The target is a UspA domain-containing protein from the Closterium peracerosum-strigosum-littorale complex.

Target sequence: MAEEAVVKKRKVMVALDGSDFSRQAFDFAVAKIFRPEKDLVVLFNVRAASGDAGAENPILEEYKKLAEEKGLEHVTIEEKGDPREAIISTVEKESVDLLVIGSHGKGMTKRLLLGSVSDYCAHHSSCPVLIHRPQPKKA

Starting nanobody, numbered sequentially along the chain: QVQLVESGGGLVQAEGSLRLSCLVSGDFARIYSLGWYRQAPGKQREFVARIFESGNTVYADSVRGRFTISKDNSKKTLYLQMGSLQPEDTAVYYCRLGSYETYWGQGTQVTVSS

This is the structural model for those sequences.
Amino acid sequence: MAEEAVVKKRKVMVALDGSDFSRQAFDFAVAKIFRPEKDLVVLFNVRAASGDAGAENPILEEYKKLAEEKGLEHVTIEEKGDPREAIISTVEKESVDLLVIGSHGKGMTKRLLLGSVSDYCAHHSSCPVLIHRPQPKKA
Amino acid sequence: QVQLVESGGGLVQAEGSLRLSCLVSGDFARIYSLGWYRQAPGKQREFVARIFESGNTVYADSVRGRFTISKDNSKKTLYLQMGSLQPEDTAVYYCRLGSYETYWGQGTQVTVSS
Repeated sequence: MAEEAVVKKRKVMVALDGSDFSRQAFDFAVAKIFRPEKDLVVLFNVRAASGDAGAENPILEEYKKLAEEKGLEHVTIEEKGDPREAIISTVEKESVDLLVIGSHGKGMTKRLLLGSVSDYCAHHSSCPVLIHRPQPKKA
Repeated sequence: QVQLVESGGGLVQAEGSLRLSCLVSGDFARIYSLGWYRQAPGKQREFVARIFESGNTVYADSVRGRFTISKDNSKKTLYLQMGSLQPEDTAVYYCRLGSYETYWGQGTQVTVSS
């Protein structure tokens, strides 16, 4: 009997907030985590509640272009509200297989080990979480 | 519902050319990419080429320089122009739509004789 192979791609979600932390997490995933033609990259951003409805999401458009340049199959998801809750609910709703997130968010310093969002995800995610910590600069 | 219908397969001699088409129809939110895959007898389905919304393209090493992926958004049609065909290109070729949900066509047979 011929076996029909249906390729089911692993969903890898990257939570993005426009910070250098999330960019470094994305770049690390490109280099070390994404598997060619075995993954669907879910580019995720929680937009500020006061943003214009229907307006272009500049963060997601930037990462969409990066993913295309890297040859990565991808989709984008934008949500509103509390990033902690939005990430966790999206992981569940979309059946995400791996969540990639930077250790810190926009406007944060490296003095903390984890930001509130990454700490929340580590405690509440229903899938494995990869938290990327930035490499220290040379002193 | 989304439907992907491939056509243009057939028997062709080595060094020949063939053009595959994939008609995309139905309701879907956004198409992020369209691609071609192939499956030779006894082998796993493998990536051939992908085209993104921007028109950027990616090719498998085995077909780079010989195959060209393109699309016509007004006709909702994906194309694969295959040149310099060799017997190892013999396979069932599948169209794939990259969206929130993954969709596959039923495939079209390409057979390259020596």

All structures and binding changes here are computed predictions, not lab measurements.

Following p.Ser99Thr in the binder's CDR3, the complex is predicted to be far less stable. Ser99 only grazes target Val75, yet one extra methyl group leaves the mutant without a reliable pose. So faint a contact doesn't explain the loss.

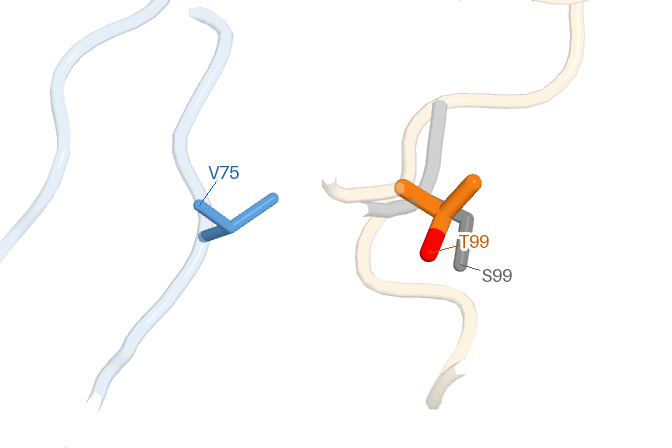
Binder edit p.Ser99Thr near target Val75, with the old side chain gray, the new one orange and target residues blue. Throughout, dashed lines are the polar contacts of just the one model drawn; a bond that most other predictions lack is treated as absent in the text.

With p.Arg50Ser installed in CDR2, the nanobody is expected to be a far inferior binder. Arg50 forms salt bridges with target Glu37 and Glu73, despite the nearby positive charge of target Lys9. Short, neutral serine cannot replace those bridges, which probably explains why no convincing pose emerges.

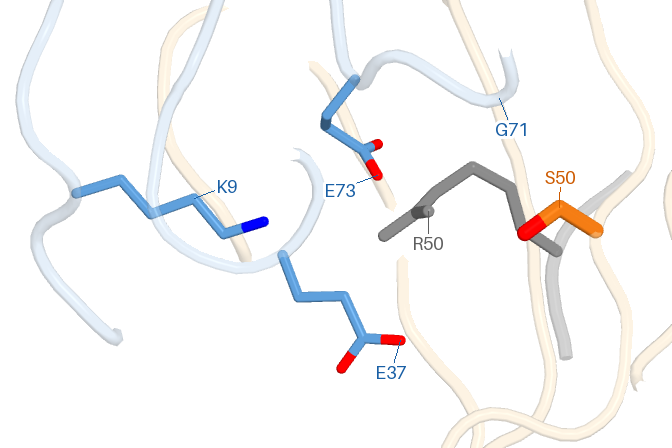
p.Arg50Ser beside target Lys9, Glu37, Gly71 and Glu73.

With p.Asn56Ser introduced in CDR2, predicted affinity falls. Asn56 brushes Glu68 and Glu69 on a target helix, while serine makes no lasting contact. The longer amide's reach seems to be useful.

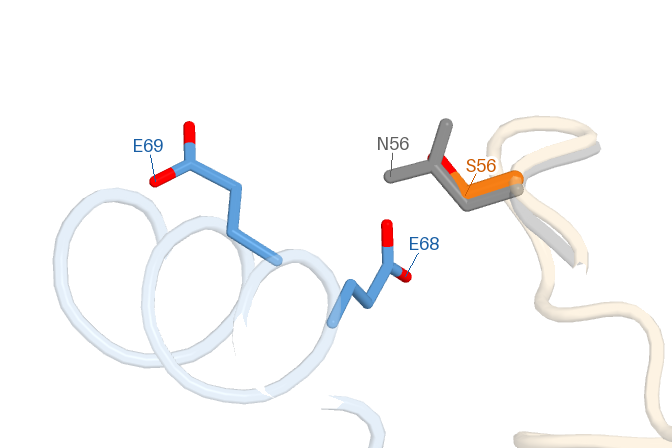
p.Asn56Ser near target Glu68 and Glu69.

For p.Tyr32His in CDR1, modelled binding is much lower. Tyr32 lies against target His74, Val75 and Thr76 and hydrogen-bonds to Thr76. Histidine gives no dependable pose, perhaps because its smaller, more polar ring suits this strand poorly.

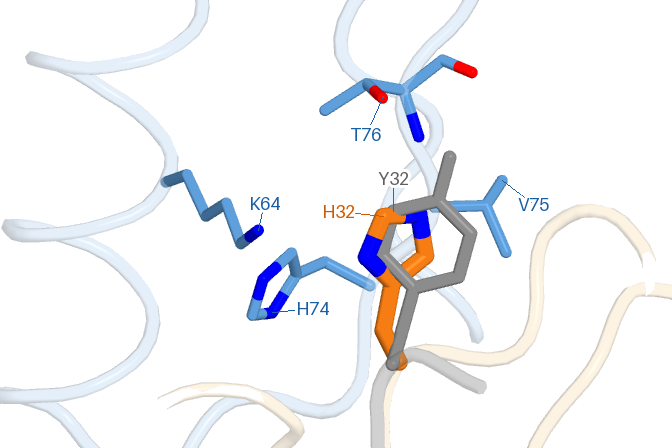
p.Tyr32His with target Lys64, His74, Val75 and Thr76.

Following p.Tyr32Ile, the modelled complex is more stable. Isoleucine gives up the hydrogen bonds to target Thr76 and settles against Glu73 and Val75. The pose shifts: binder Ser33 gains a hydrogen bond to target Glu73, and binder Arg30 no longer sits near the like charge of target Lys64, although some framework contacts are lost. A branched hydrophobic residue may seat the loop better than either ring. This mutant becomes the parent sequence.

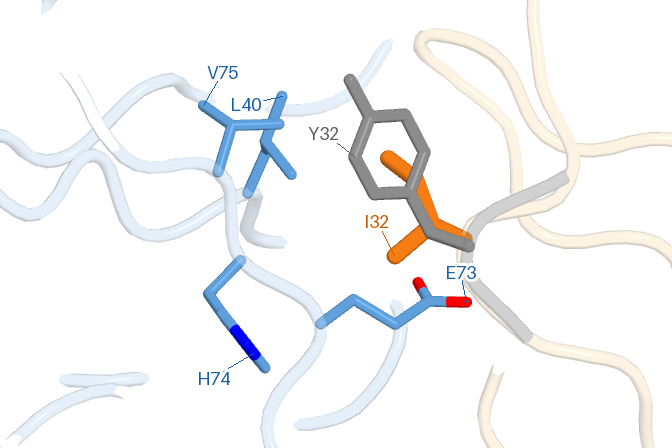
p.Tyr32Ile with target Leu40, Glu73, His74 and Val75, the old binder overlaid on the new pose.

With p.Glu101Tyr installed in CDR3, the nanobody is predicted to be a roughly equivalent binder. Glutamate rests on target Val6, whereas tyrosine covers Val6, Val7 and Lys8 in the target's N-terminal tail. The broader contact brings no clear benefit, so the parent sequence stays.

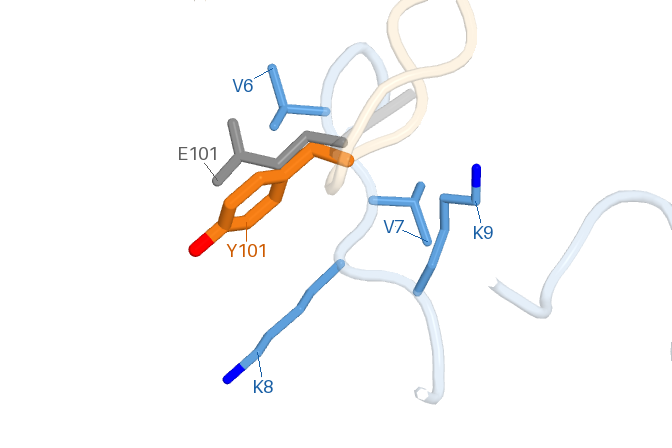
p.Glu101Tyr along target Val6, Val7, Lys8 and Lys9.

With p.Glu101Ser introduced, computed affinity holds about steady. Serine merely skims target Val6 through Lys9, suggesting that little depends on this side chain in this parent. The edit is not kept.

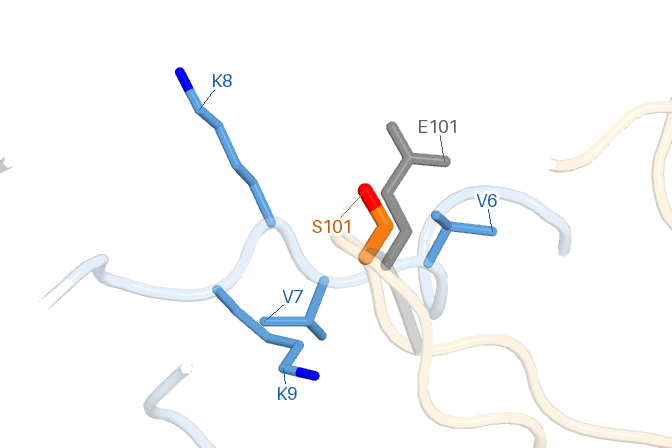
p.Glu101Ser along target Val6, Val7, Lys8 and Lys9.

For p.Ser33Lys/p.Ser54Tyr/p.Arg96Asp, one edit in each CDR, predicted binding is much lower. In the parent sequence, Ser33 and Arg96 hold target Glu73 by a hydrogen bond and a salt bridge, and Ser54 hydrogen-bonds to target Glu68. The mutant docks differently, with Lys33 paired to target Glu92, Tyr54 against target Asp82, Arg84 and Glu85, and Asp96 disengaged. Reversing a charge beside Glu73 could disfavor the original site, but the three effects can't be separated here.

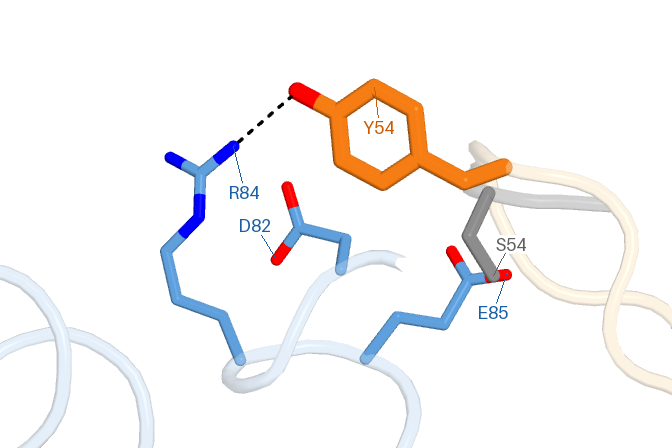
p.Ser54Tyr with target Asp82, Arg84 and Glu85, the old binder overlaid on the new pose.

Following p.Val58Tyr in CDR2, the complex is predicted to be more stable. Valine hardly reaches the end of the target helix, while tyrosine lies across its Glu69 and Lys70 and the adjoining Gly71. That added surface apparently outweighs the loss of some CDR3 contacts with target Val6 and Val7. Tyr58 joins Ile32 in the parent sequence.

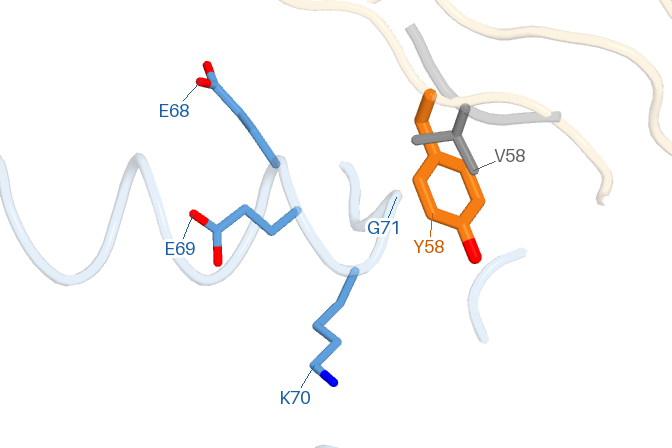
p.Val58Tyr beside target Glu68, Glu69, Lys70 and Gly71.

With p.Ser99Thr/p.Glu101Tyr/p.Thr102Ile installed in CDR3, the nanobody is expected to be a superior binder. Thr99 keeps the backbone hydrogen bond that Ser99 now makes to target Lys9. The other two positions go from glancing contacts to close ones: Tyr101 covers target Val6 through Lys8, and Ile102 leans on target Lys9 and pairs backbones with Val7. Binder Tyr100 also gains a backbone pairing with target Lys9, and binder Arg45 a salt bridge to target Glu4.

The loop seems to zip up against the tail, though no single edit can take the credit. Thr99 was very costly alone in the starting design, so context appears to matter. All three edits are carried forward.

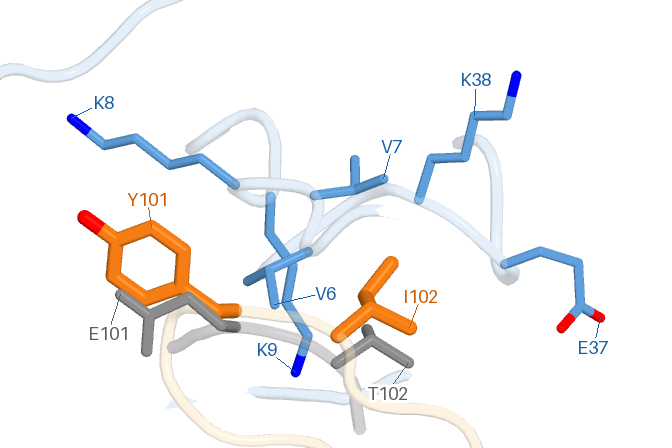
p.Thr102Ile and p.Glu101Tyr with target Val6 through Lys9, Glu37 and Lys38.

With p.Arg50Tyr introduced, modelled affinity falls sharply. Arg50 now forms a salt bridge with target Glu37, hydrogen-bonds to the Gly71 backbone and rests on Glu73. Tyrosine only grazes these residues, and binder Tyr37 loses its hydrogen bond to target Glu37. Neither small serine nor bulky tyrosine substitutes, which points to a need for positive charge and reach.

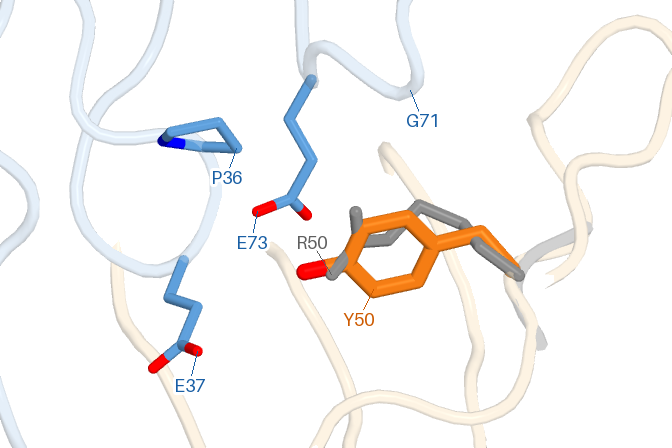
p.Arg50Tyr among target Pro36, Glu37, Gly71 and Glu73.

For p.Ser33Lys alone, computed binding is far lower. Ser33 sits close against target Glu73 and hydrogen-bonds to it, while the mutant cannot be placed with confidence. Lysine looks like a natural partner for glutamate, but there is probably no room for it.

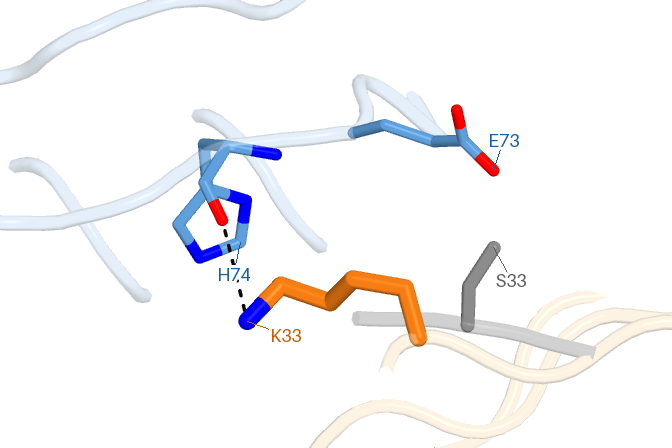
p.Ser33Lys beside target Glu73 and His74.

Following p.Tyr103Asp in CDR3, the predicted complex is far less stable. Tyr103 rests on target Val6, and aspartate yields no reliable pose. A small charged group is likely a poor partner for valine, and may also unsettle the loop.

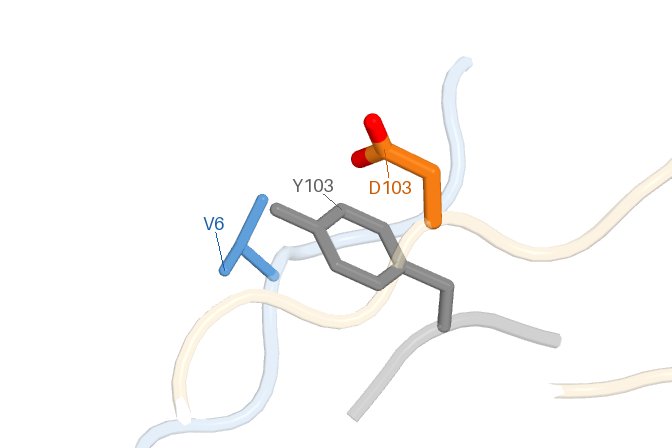
p.Tyr103Asp next to target Val6.

With p.Phe52Val installed in CDR2, the nanobody is predicted to be a far inferior binder. Phe52 fits against target Glu68, Gly71, Leu72 and His74, where the helix turns into a strand. Valine just brushes Glu68, and binder Arg50 loses its hold on target Gly71 and Glu73. The ring seems to anchor its neighbors as well as itself.

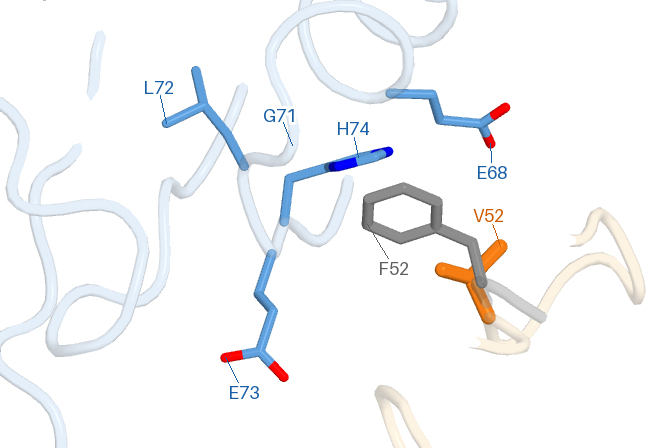
p.Phe52Val with target Glu68 and Gly71 through His74.

With p.Phe52Val/p.Ser54Phe/p.Tyr101Pro introduced, expected affinity drops steeply. The edits remove the Phe52 ring, the hydroxyl that bonds to target Glu68 and the tyrosine covering target Val6 through Lys8, and no trustworthy pose remains. Val52 alone was very damaging, so the parts played by the other two are unclear.

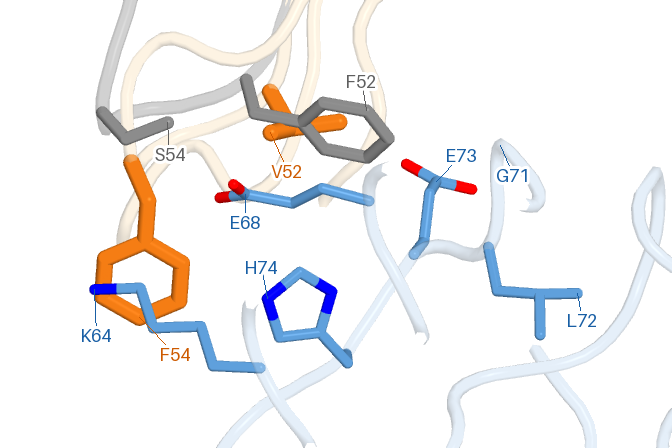
p.Phe52Val and p.Ser54Phe overlaid on the parent's pose, with target Lys64, Glu68 and Gly71 through His74.

For p.Tyr58Ser, predicted binding is lower. Tyrosine's contact with target Glu69, Lys70 and Gly71 disappears, and serine finds no steady partner. With both valine and serine trailing tyrosine, this position appears to reward a large side chain.

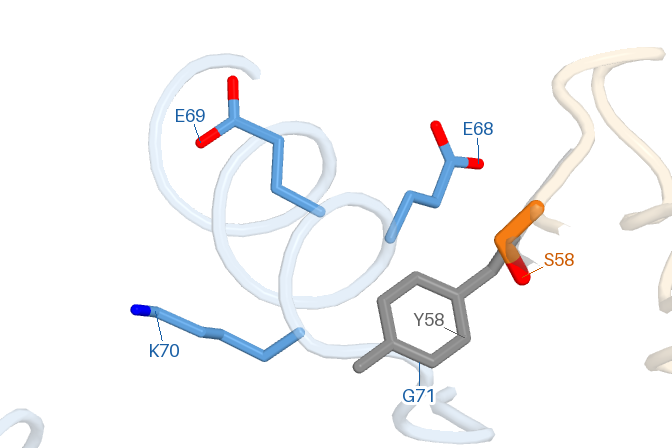
p.Tyr58Ser beside target Glu68, Glu69, Lys70 and Gly71.

Following p.Ser33Gly, the modelled complex is about equally stable. Glycine lacks serine's hydroxyl but hydrogen-bonds to target Glu73 through its backbone, and binder Phe52 picks up contact with that glutamate. Small size may count for more than the hydroxyl. The parent sequence keeps Ser33.

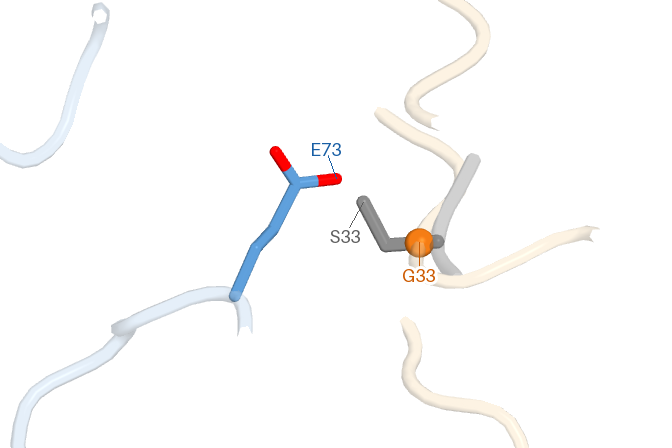
p.Ser33Gly next to target Glu73.

With p.Phe52Leu installed, the nanobody is expected to be an inferior binder. Leucine keeps contact with target Glu68 and Gly71 but loses Leu72 and His74. The penalty is milder than with valine, consistent with leucine filling more of the space the ring occupied.

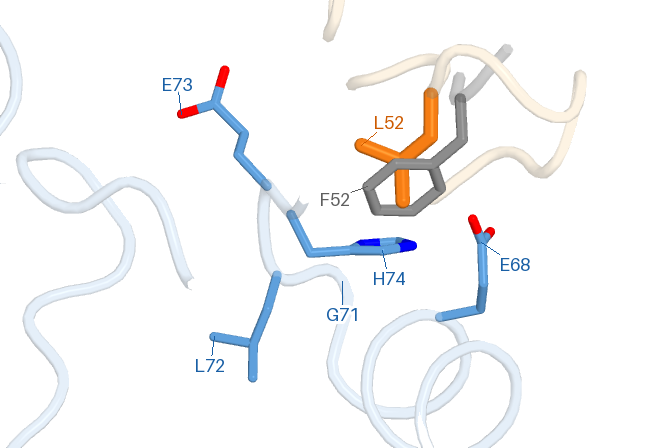
p.Phe52Leu with target Glu68 and Gly71 through His74.

The best design overall carries p.Tyr32Ile/p.Val58Tyr/p.Ser99Thr/p.Glu101Tyr/p.Thr102Ile. It has a confidently modelled interface and is predicted to bind far better than the starting nanobody.

Final sequence: QVQLVESGGGLVQAEGSLRLSCLVSGDFARIISLGWYRQAPGKQREFVARIFESGNTYYADSVRGRFTISKDNSKKTLYLQMGSLQPEDTAVYYCRLGTYYIYWGQGTQVTVSS

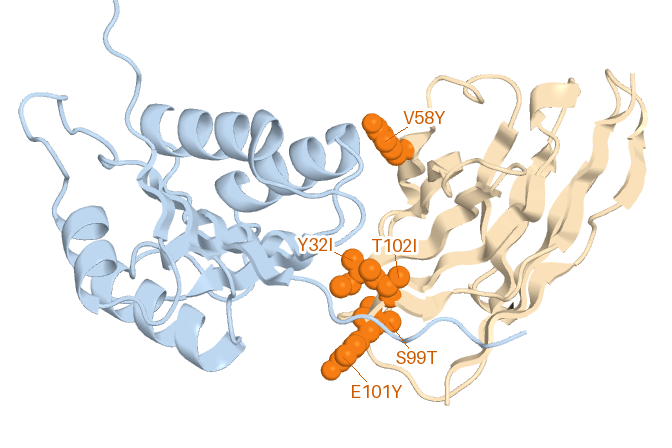
The whole final complex, with the target pale blue, the binder pale orange and side chains that differ from the start as orange spheres.

The predictions favor a binder that grips two parts of this target. The first is the acidic surface around target Glu37, Glu68 and Glu73. Here the binder does best with arginine at 50 for charge pairing, phenylalanine at 52 to fill the turn, tyrosine at 58 to reach the helix end, isoleucine at 32 against the strand, and serine or glycine at 33. Binder Ser54, Asn56 and Arg96 add polar contacts, though only Asn56 was tested alone.

The second is the target's tail from Glu4 to Lys9. Here the predictions favor a CDR3 that pairs backbone to backbone through Tyr100 and Ile102 and keeps Tyr103 against target Val6, while position 101 tolerates quite different side chains. They disfavor replacing binder Arg50, shrinking residues 52, 56 or 58, and placing histidine at 32, lysine at 33 or aspartate at 103.